Target, a Clostridium perfringens protein with a type IV restriction endonuclease Mrr domain: MDDLDDRDFEIFCAEVFKKQGFKVFLTQETGDYGRDLIINDNIYVECKKFDENNSVGRPILQKLLGAMDMFNIEKGIVITTGKYSNTAKEAAKMSGKLILWDSKDLFKFLMADKKKAQKMIYR

Starting binder, a nanobody numbered sequentially along its chain: QVQLQESGGGLVQAGSSLRLACAATGSSGEIFQMGWYRQAPGKQRGMVAIIRSDGITKYADSVKGRFTISRDNAKNTVYLQMNSLKPEDTATYYCHAIERIYSPTIDTVYDYWGQGTQVTVSS

Folding the sequences together gives this model.
């Protein structure tokens, strides 16, 4: 996976949220800030383009949670083209602040009408 | 590109006051938020006080009632008045700014950090 694919995936996710009527800021490409998108000023999103069999682990979630804590954000979303490890799923459940999406979830969100898209974020 | 210049740190005795200042220059967008974070040796960098361009503020619990953040939007300068200083306030204080750049395609956000100014409070 090269750097162009990673940034392109972040931009694609930003465009999907924008299409669904959310206010979107794309963060800077470089630096260790722990989030890729800010939506509606109060949700942080991390986008990870992985091969299908690679897993997002707890460290990625903890980095996002750290950024959320630093900037007083109560809801976060992780989006990956890969999978989630069991320890990542456990971390998300324990925090109560994270929504974990894979490619199926992202596609469902893309194809949803705006009312359903809102419910996928604000349930 | 935004540059942040901090000033006002120093060595003081407990019970004293200090006033920190941070000026932002070089913005091509909106400086949406400015604030102060601090980091003591061996500790994680944490929020002290933040102020948005609309005047909304937030403080860490440990500094409420003792510290006051203010902002001069015309000068893009943020100030931190630190009263009743305690040895526990000893840290490097970092100015932070969030720049928003609006675009017809995708809006972006940039985080900037100052170099830090040392505040040392002796008993």
């Amino acid at each position: 996976m090269d750097d162009l694919d990673d940034r392109d995936f972040e931009i694609f996710c930003a465009e999907v949220f924008k299409k669904q009527g959310f206010k979107v800021f794309l963060t800077q490409e470089t630096g260790d800030y722990g989030r890729d998108l800010i939506i509606n000023d109060n949700i942080y999103v991390e986008c990870k383009k992985f091969d299908e069999n690679n897993s997002v682990g707890r460290p990625i979630l903890q980095k996002l949670l750290g950024a959320m804590d630093m900037f007083n954000i109560e809801k976060g979303i992780v989006i990956t083209t890969g999978k989630y490890s069991n320890t990542a799923k456990e971390a998300a459940k324990m925090s109560g602040k994270l929504i974990l999406w894979d490619s199926k979830d992202l596609f469902k969100f893309l194809m949803a009408d705006k009312k359903k898209a809102q419910k996928m974020i604000y349930r | 590109q935004v540059q942040l210049q901090e000033s006002g740190g120093g060595l003081v005795q407990a019970g004293s006051s200090l006033r920190l200042a941070c000026a932002a220059t070089g913005s091509s967008g909106e400086i949406f938020q400015m604030g102060w974070y601090r980091q003591a040796p061996g500790k994680q960098r944490g929020m002290v006080a933040i102020i948005r361009s609309d005047g909304i503020t937030k403080y860490a619990d440990s500094v409420k009632g003792r510290f006051t953040i203010s902002r001069d939007n015309a000068k893009n300068t943020v100030y931190l008045q630190m009263n009743s200083l305690k040895p526990e306030d000893t840290a490097t204080y970092y100015c932070h700014a969030i720049e928003r750049i609006y675009s017809p395609t995708i809006d972006t956000v940039y985080d900037y950090w100052g170099q830090g100014t040392q505040v040392t409070v002796s008993s």

The site centers on the target's V24–T27 strand. The nanobody's CDR3 runs alongside, with D107 and V109 making backbone hydrogen bonds to target L26. On one flank, binder I106 touches target A14 in a helix. On the other, framework residues Y37 and W113 meet the target's helical M70/F71 patch. Binder R100 and D111 form salt bridges with target D41 and R35, respectively.

All structures and binding effects here are computed, and none has been tested experimentally. Each trial mutates the template, the best design so far.

## Trial 1

Problem: How does T105Y/D107M/V109L, in CDR3, look for binding?

Solution: Very poor; predicted binding deteriorates sharply. In the template, T105 hydrogen-bonds to target K18 through its backbone, while D107 and V109 rest on target F25. Larger side chains may crowd this stretch, but the variant has no reliable pose to confirm that.

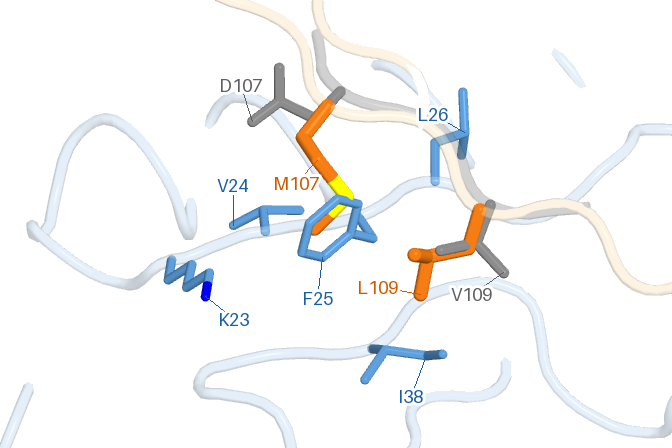
V109L and D107M near target F25 and L26, with the variant overlaid on the template's pose, old side chains gray, new ones orange and target residues blue. Here and below, any dashes link polar atoms that lie close in one sampled model; the text follows the consensus of the predictions, so the two can differ.

## Trial 2

Problem: Is binding diminished in the CDR3 variant I106L/D107G/D111N?

Solution: Yes, it is predicted to be diminished. L106 reaches additional target residues, K18 and V24, but G107 has no side chain to lay against target F25. Neutral N111 gives up the salt bridge to target R35 and shifts toward Q28, M70 and F71. The losses probably outweigh the gains.

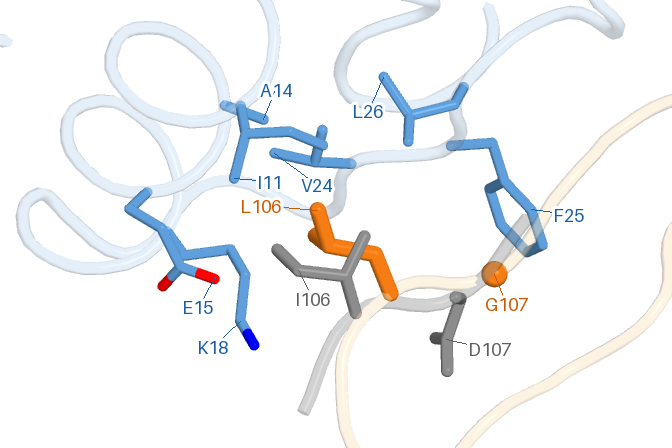
I106L and D107G beside target A14, K18, F25 and L26.

## Trial 3

Problem: Does K58L/R100W/Y102N undermine what the template does well?

Solution: Yes, badly, according to the prediction. In CDR3, W100 keeps contact with target F25 but cannot pair with D41 as arginine does, and the smaller N102 loses F25 altogether. In CDR2, L58 only grazes target N72. Any of these could contribute.

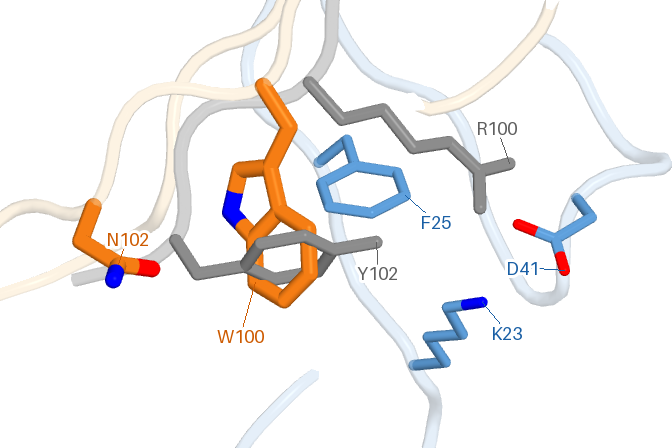
R100W and Y102N near target K23, F25 and D41.

## Trial 4

Problem: Is I106V/D107Y/Y110H likely to gain or lose affinity?

Solution: It is likely to lose a great deal. The shorter V106 drops target A14, Y107 keeps aspartate's contacts, and H110 adds a hydrogen bond to target Q28. Framework W113 also leaves target M70. These modest shifts don't fully explain so large a fall.

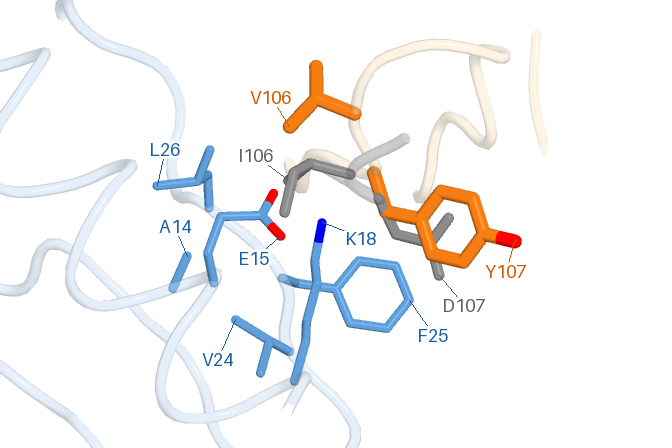
D107Y and I106V beside target A14, F25 and L26.

## Trial 5

Problem: What happens to binding with F32Y/R52Q/Y110N?

Solution: It probably improves. In CDR1, Y32 adds a hydroxyl and just brushes target D41. Position 52 in CDR2 has no stable contact before or after, and N110 sits against target Q28 as tyrosine did. The contacts offer no clear reason for the gain. This variant becomes the template.

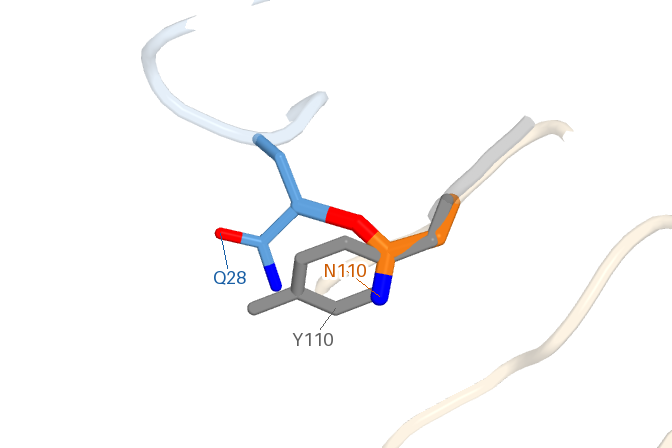
Y110N next to target Q28.

## Trial 6

Problem: How would R100W/I101A/T108I change the interaction?

Solution: It is expected to weaken it greatly. W100 again forfeits the salt bridge to target D41. Position 101 stays off the target, while position 108 moves from target L26 to Q28, and binder I106 loses L26 too. Two steep drops now share R100W, making it a suspect.

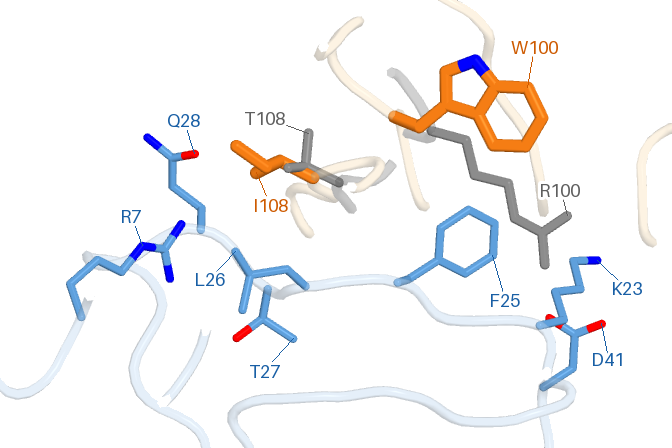
T108I and R100W near target F25, L26, Q28 and D41.

## Trial 7

Problem: How does R100Q/I106N/N110H look for binding?

Solution: Poor; modeled binding falls steeply. Q100 replaces the salt bridge to target D41 with a neutral hydrogen bond. Polar N106 keeps target L26 but loses A14 and E15, suggesting a poor fit against the helix. H110 bonds to target Q28, but binder T105 and V109 each lose a backbone hydrogen bond.

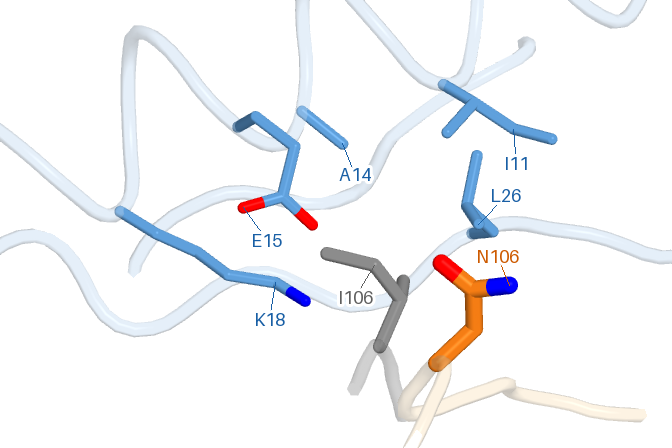
I106N beside target A14, E15 and L26.

## Trial 8

Problem: Is binding diminished in the R100Q/Y102H/I106R variant?

Solution: Yes, severely, in the prediction. The mutations alter both R100 and Y102, which lie on target F25, and put a charge where I106 meets target A14, E15 and L26. That partly nonpolar surface may not suit arginine, though no dependable pose emerges to show it.

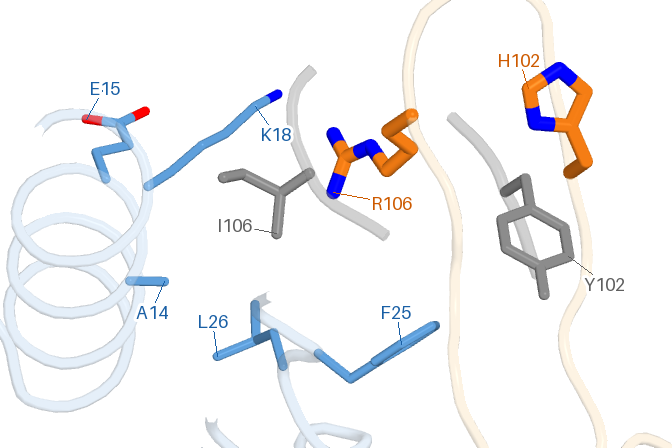
I106R and Y102H near target A14, F25 and L26, with the variant overlaid on the template's pose.

## Trial 9

Problem: Does I31V/I106W/N110R undermine the template's strengths?

Solution: No, it is predicted to build on them. W106 spreads its ring over target K18 and V24 as well as A14, E15 and L26. R110 stays against target Q28, and position 31 in CDR1 remains out of contact.

Meanwhile, binder Y32 settles on target F25 and hydrogen-bonds to K23 and D41. Binder R100 loses its D41 salt bridge but also escapes the like charge of K23, and Y102 leaves F25. Both the broader packing and the new hydrogen bonds may help. This is the new template.

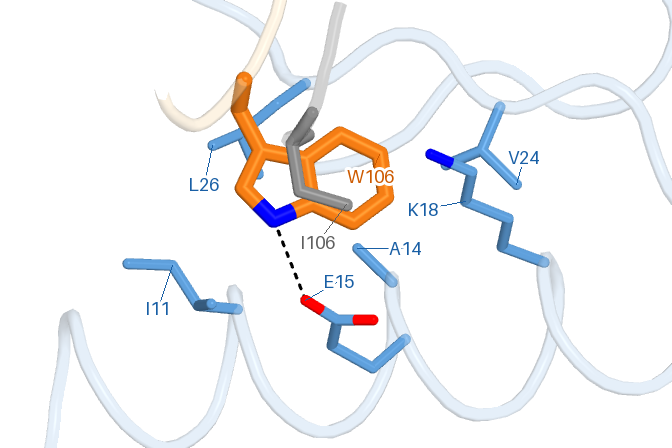
I106W against target A14, E15, K18, V24 and L26.

## Trial 10

Problem: Is I56T/Y102I/W106V likely to gain or lose affinity?

Solution: It is likely to gain. V106 covers less than tryptophan, keeping target A14, E15 and V24. However, binder T105 regains its backbone bond to target K18, and D107 returns to F25, so the loop may seat better. Position 56 in CDR2 and position 102 have no lasting contact either way.

Valine at 106 also appeared in trial 4, so its companions evidently matter. All three mutations carry forward.

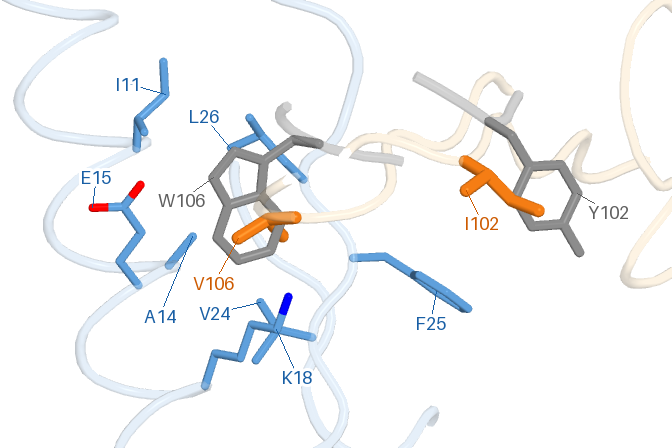
W106V and Y102I near target A14, E15, V24 and F25.

## Trial 11

Problem: What happens to binding with T105I/D107H/V109P?

Solution: It probably deteriorates drastically, and the model finds no convincing pose. The template's V109 touches target F25 and T27 and makes backbone bonds to L26 and Q28. Proline lacks a backbone NH and could disrupt that pairing, though the mutations at 105 and 107 may also hurt.

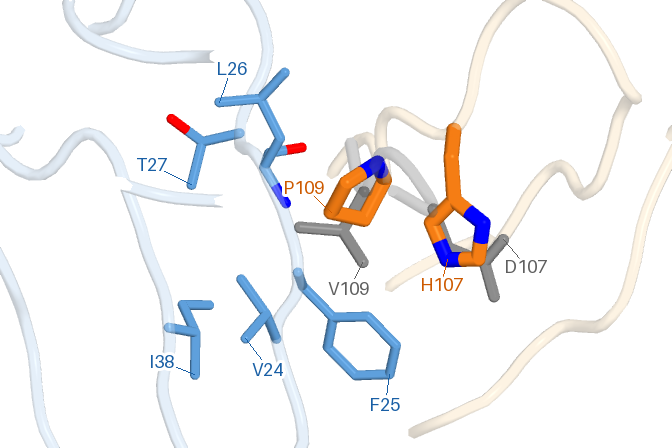
V109P and D107H by target F25, L26 and T27, with the variant overlaid on the template's pose.

## Trial 12

Problem: How would Y32F/V106S/D107R change the interaction?

Solution: It would weaken it considerably, by the model's estimate. Without the hydroxyl, F32 cannot bond to target K23 or D41, and it drifts off F25. Small, polar S106 loses all of valine's contacts, while R107 keeps aspartate's. Binder R100 regains target D41, evidently without making up the difference.

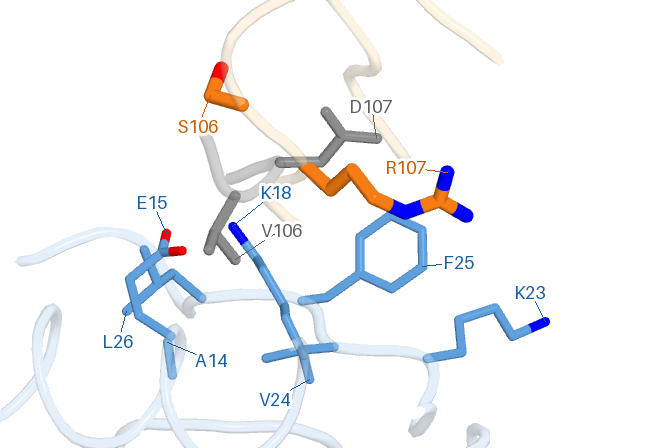
D107R and V106S near target A14, V24, F25 and L26.

## Trial 13

Problem: How does V31I/Y32F/V106I look for binding?

Solution: Poor; predicted binding declines. Position 31 stays clear of the target, and I106 adds contact with target L26. F32 still lies on target F25 but loses both hydrogen bonds, making the missing hydroxyl the likeliest cause.

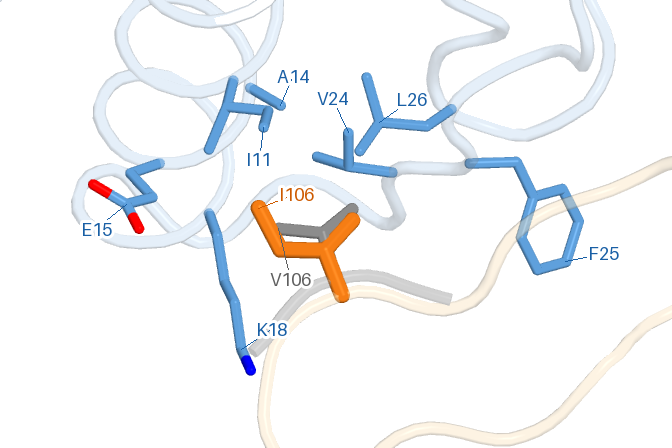
V106I beside target A14, E15, V24 and L26.

## Trial 14

Problem: Is binding diminished in the Y32W/T105N/R110H variant?

Solution: Yes, the computed loss is large. N105 keeps the backbone bond to target K18, and H110 still touches Q28. W32 touches target D41 but loses F25 and both hydrogen bonds, suggesting that a bigger ring cannot replace tyrosine's hydroxyl. Binder M47 and K58 also lose their bonds to target M70 and N72.

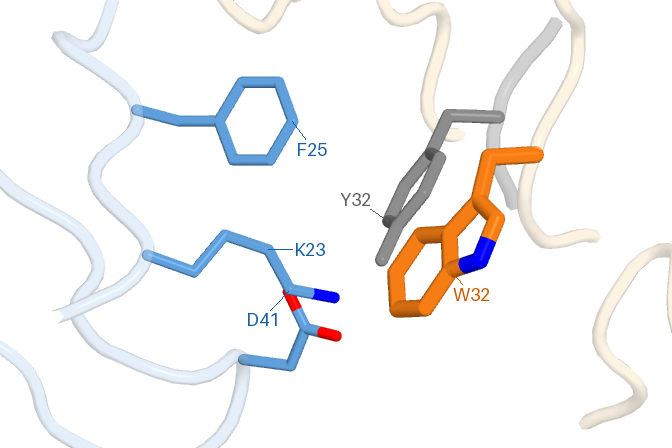
Y32W near target K23, F25 and D41.

## Trial 15

Problem: Does V106P/D107E/V109L undermine the template's hold on the target?

Solution: Yes, it is predicted to undermine it heavily. P106 trades target E15 and V24 for L26, and neighboring T105 loses its bond to target K18, perhaps because proline constrains the loop. E107 preserves aspartate's contacts, while L109 loses target T27. The backbone pairing survives, but apparently isn't enough.

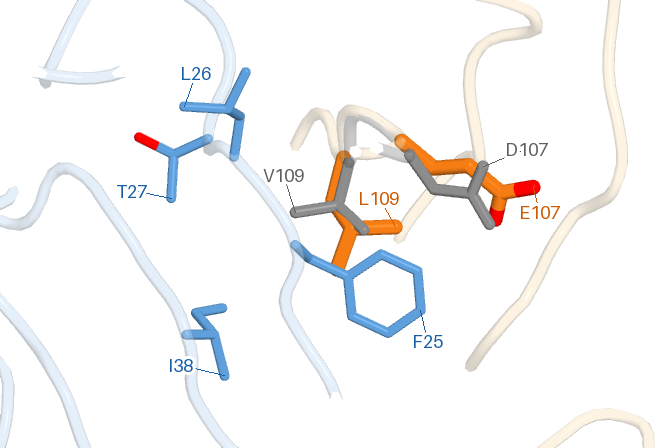
V109L and D107E along target F25, L26 and T27.

## Trial 16

Problem: Is Y32W/Q52N/V109H likely to gain or lose affinity?

Solution: It is likely to lose substantially. W32 again lacks tyrosine's hydrogen bonds, and N52 loses a marginal contact with target D41. H109 reaches target I38 but gives up T27 and the backbone bond to Q28. Compact valine seems to fit the strand better.

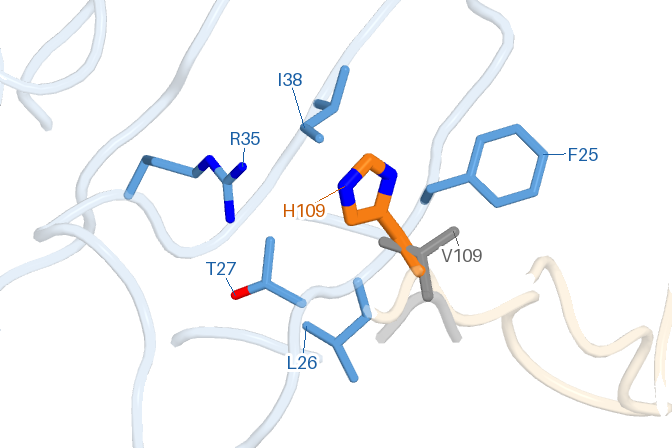
V109H near target F25, T27 and I38.

## Trial 17

Problem: What happens to binding with T105G/V106I/T108A?

Solution: It probably stays level, and the template is retained. G105 keeps the bond to target K18, which needs only backbone atoms. I106 adds target K18, F25 and L26, and A108 touches Q28, which threonine only skimmed. Seeing V106I tolerated here strengthens the case against Y32F in trial 13.

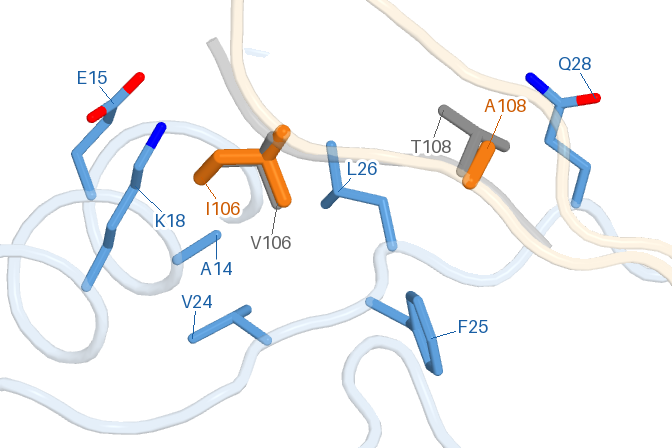
V106I and T108A near target A14, K18, L26 and Q28.

## The design and its lessons

The best design comes from trial 10 and carries I31V/F32Y/R52Q/I56T/Y102I/I106V/Y110R. It has a confidently modeled interface and is predicted to bind far better than the start.

Final binder: QVQLQESGGGLVQAGSSLRLACAATGSSGEVYQMGWYRQAPGKQRGMVAIIQSDGTTKYADSVKGRFTISRDNAKNTVYLQMNSLKPEDTATYYCHAIERIISPTVDTVRDYWGQGTQVTVSS

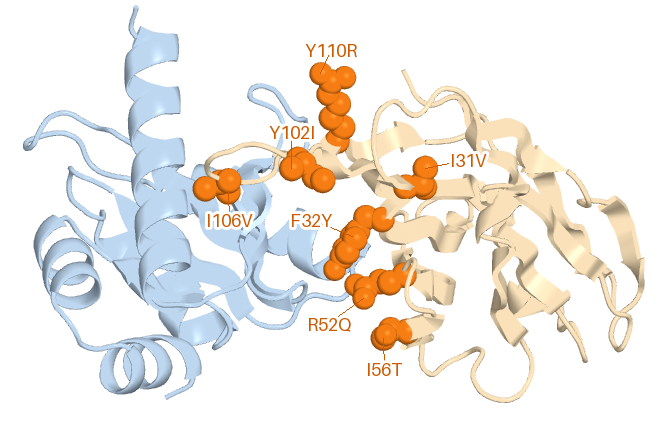
The final complex, with the target pale blue, the binder pale orange and side chains that differ from the start shown as orange spheres.

Every trial combines mutations, so preferences at single positions are inferences. The predictions favor a CDR3 paired backbone to backbone with target L26 and Q28, with aspartate at binder position 107 and compact valine at 109. Every variant that changes either does worse.

At binder position 32, they favor tyrosine, whose ring lies on target F25 while its hydroxyl bridges K23 and D41. Position 106 suits a hydrophobic side chain against the target helix: valine, isoleucine and tryptophan all appear in successful designs. Arginine at 100 looks worth keeping on target F25, even without its salt bridge.

The final model also relies on binder T105's backbone at target K18, R110 at Q28, D111's charge at R35, and Y37, H96 and W113 around the M70/F71 patch, although the last three were never varied.

The predictions argue against phenylalanine or tryptophan at binder position 32, polar residues at 106, histidine at 110, and proline at 106 or 109.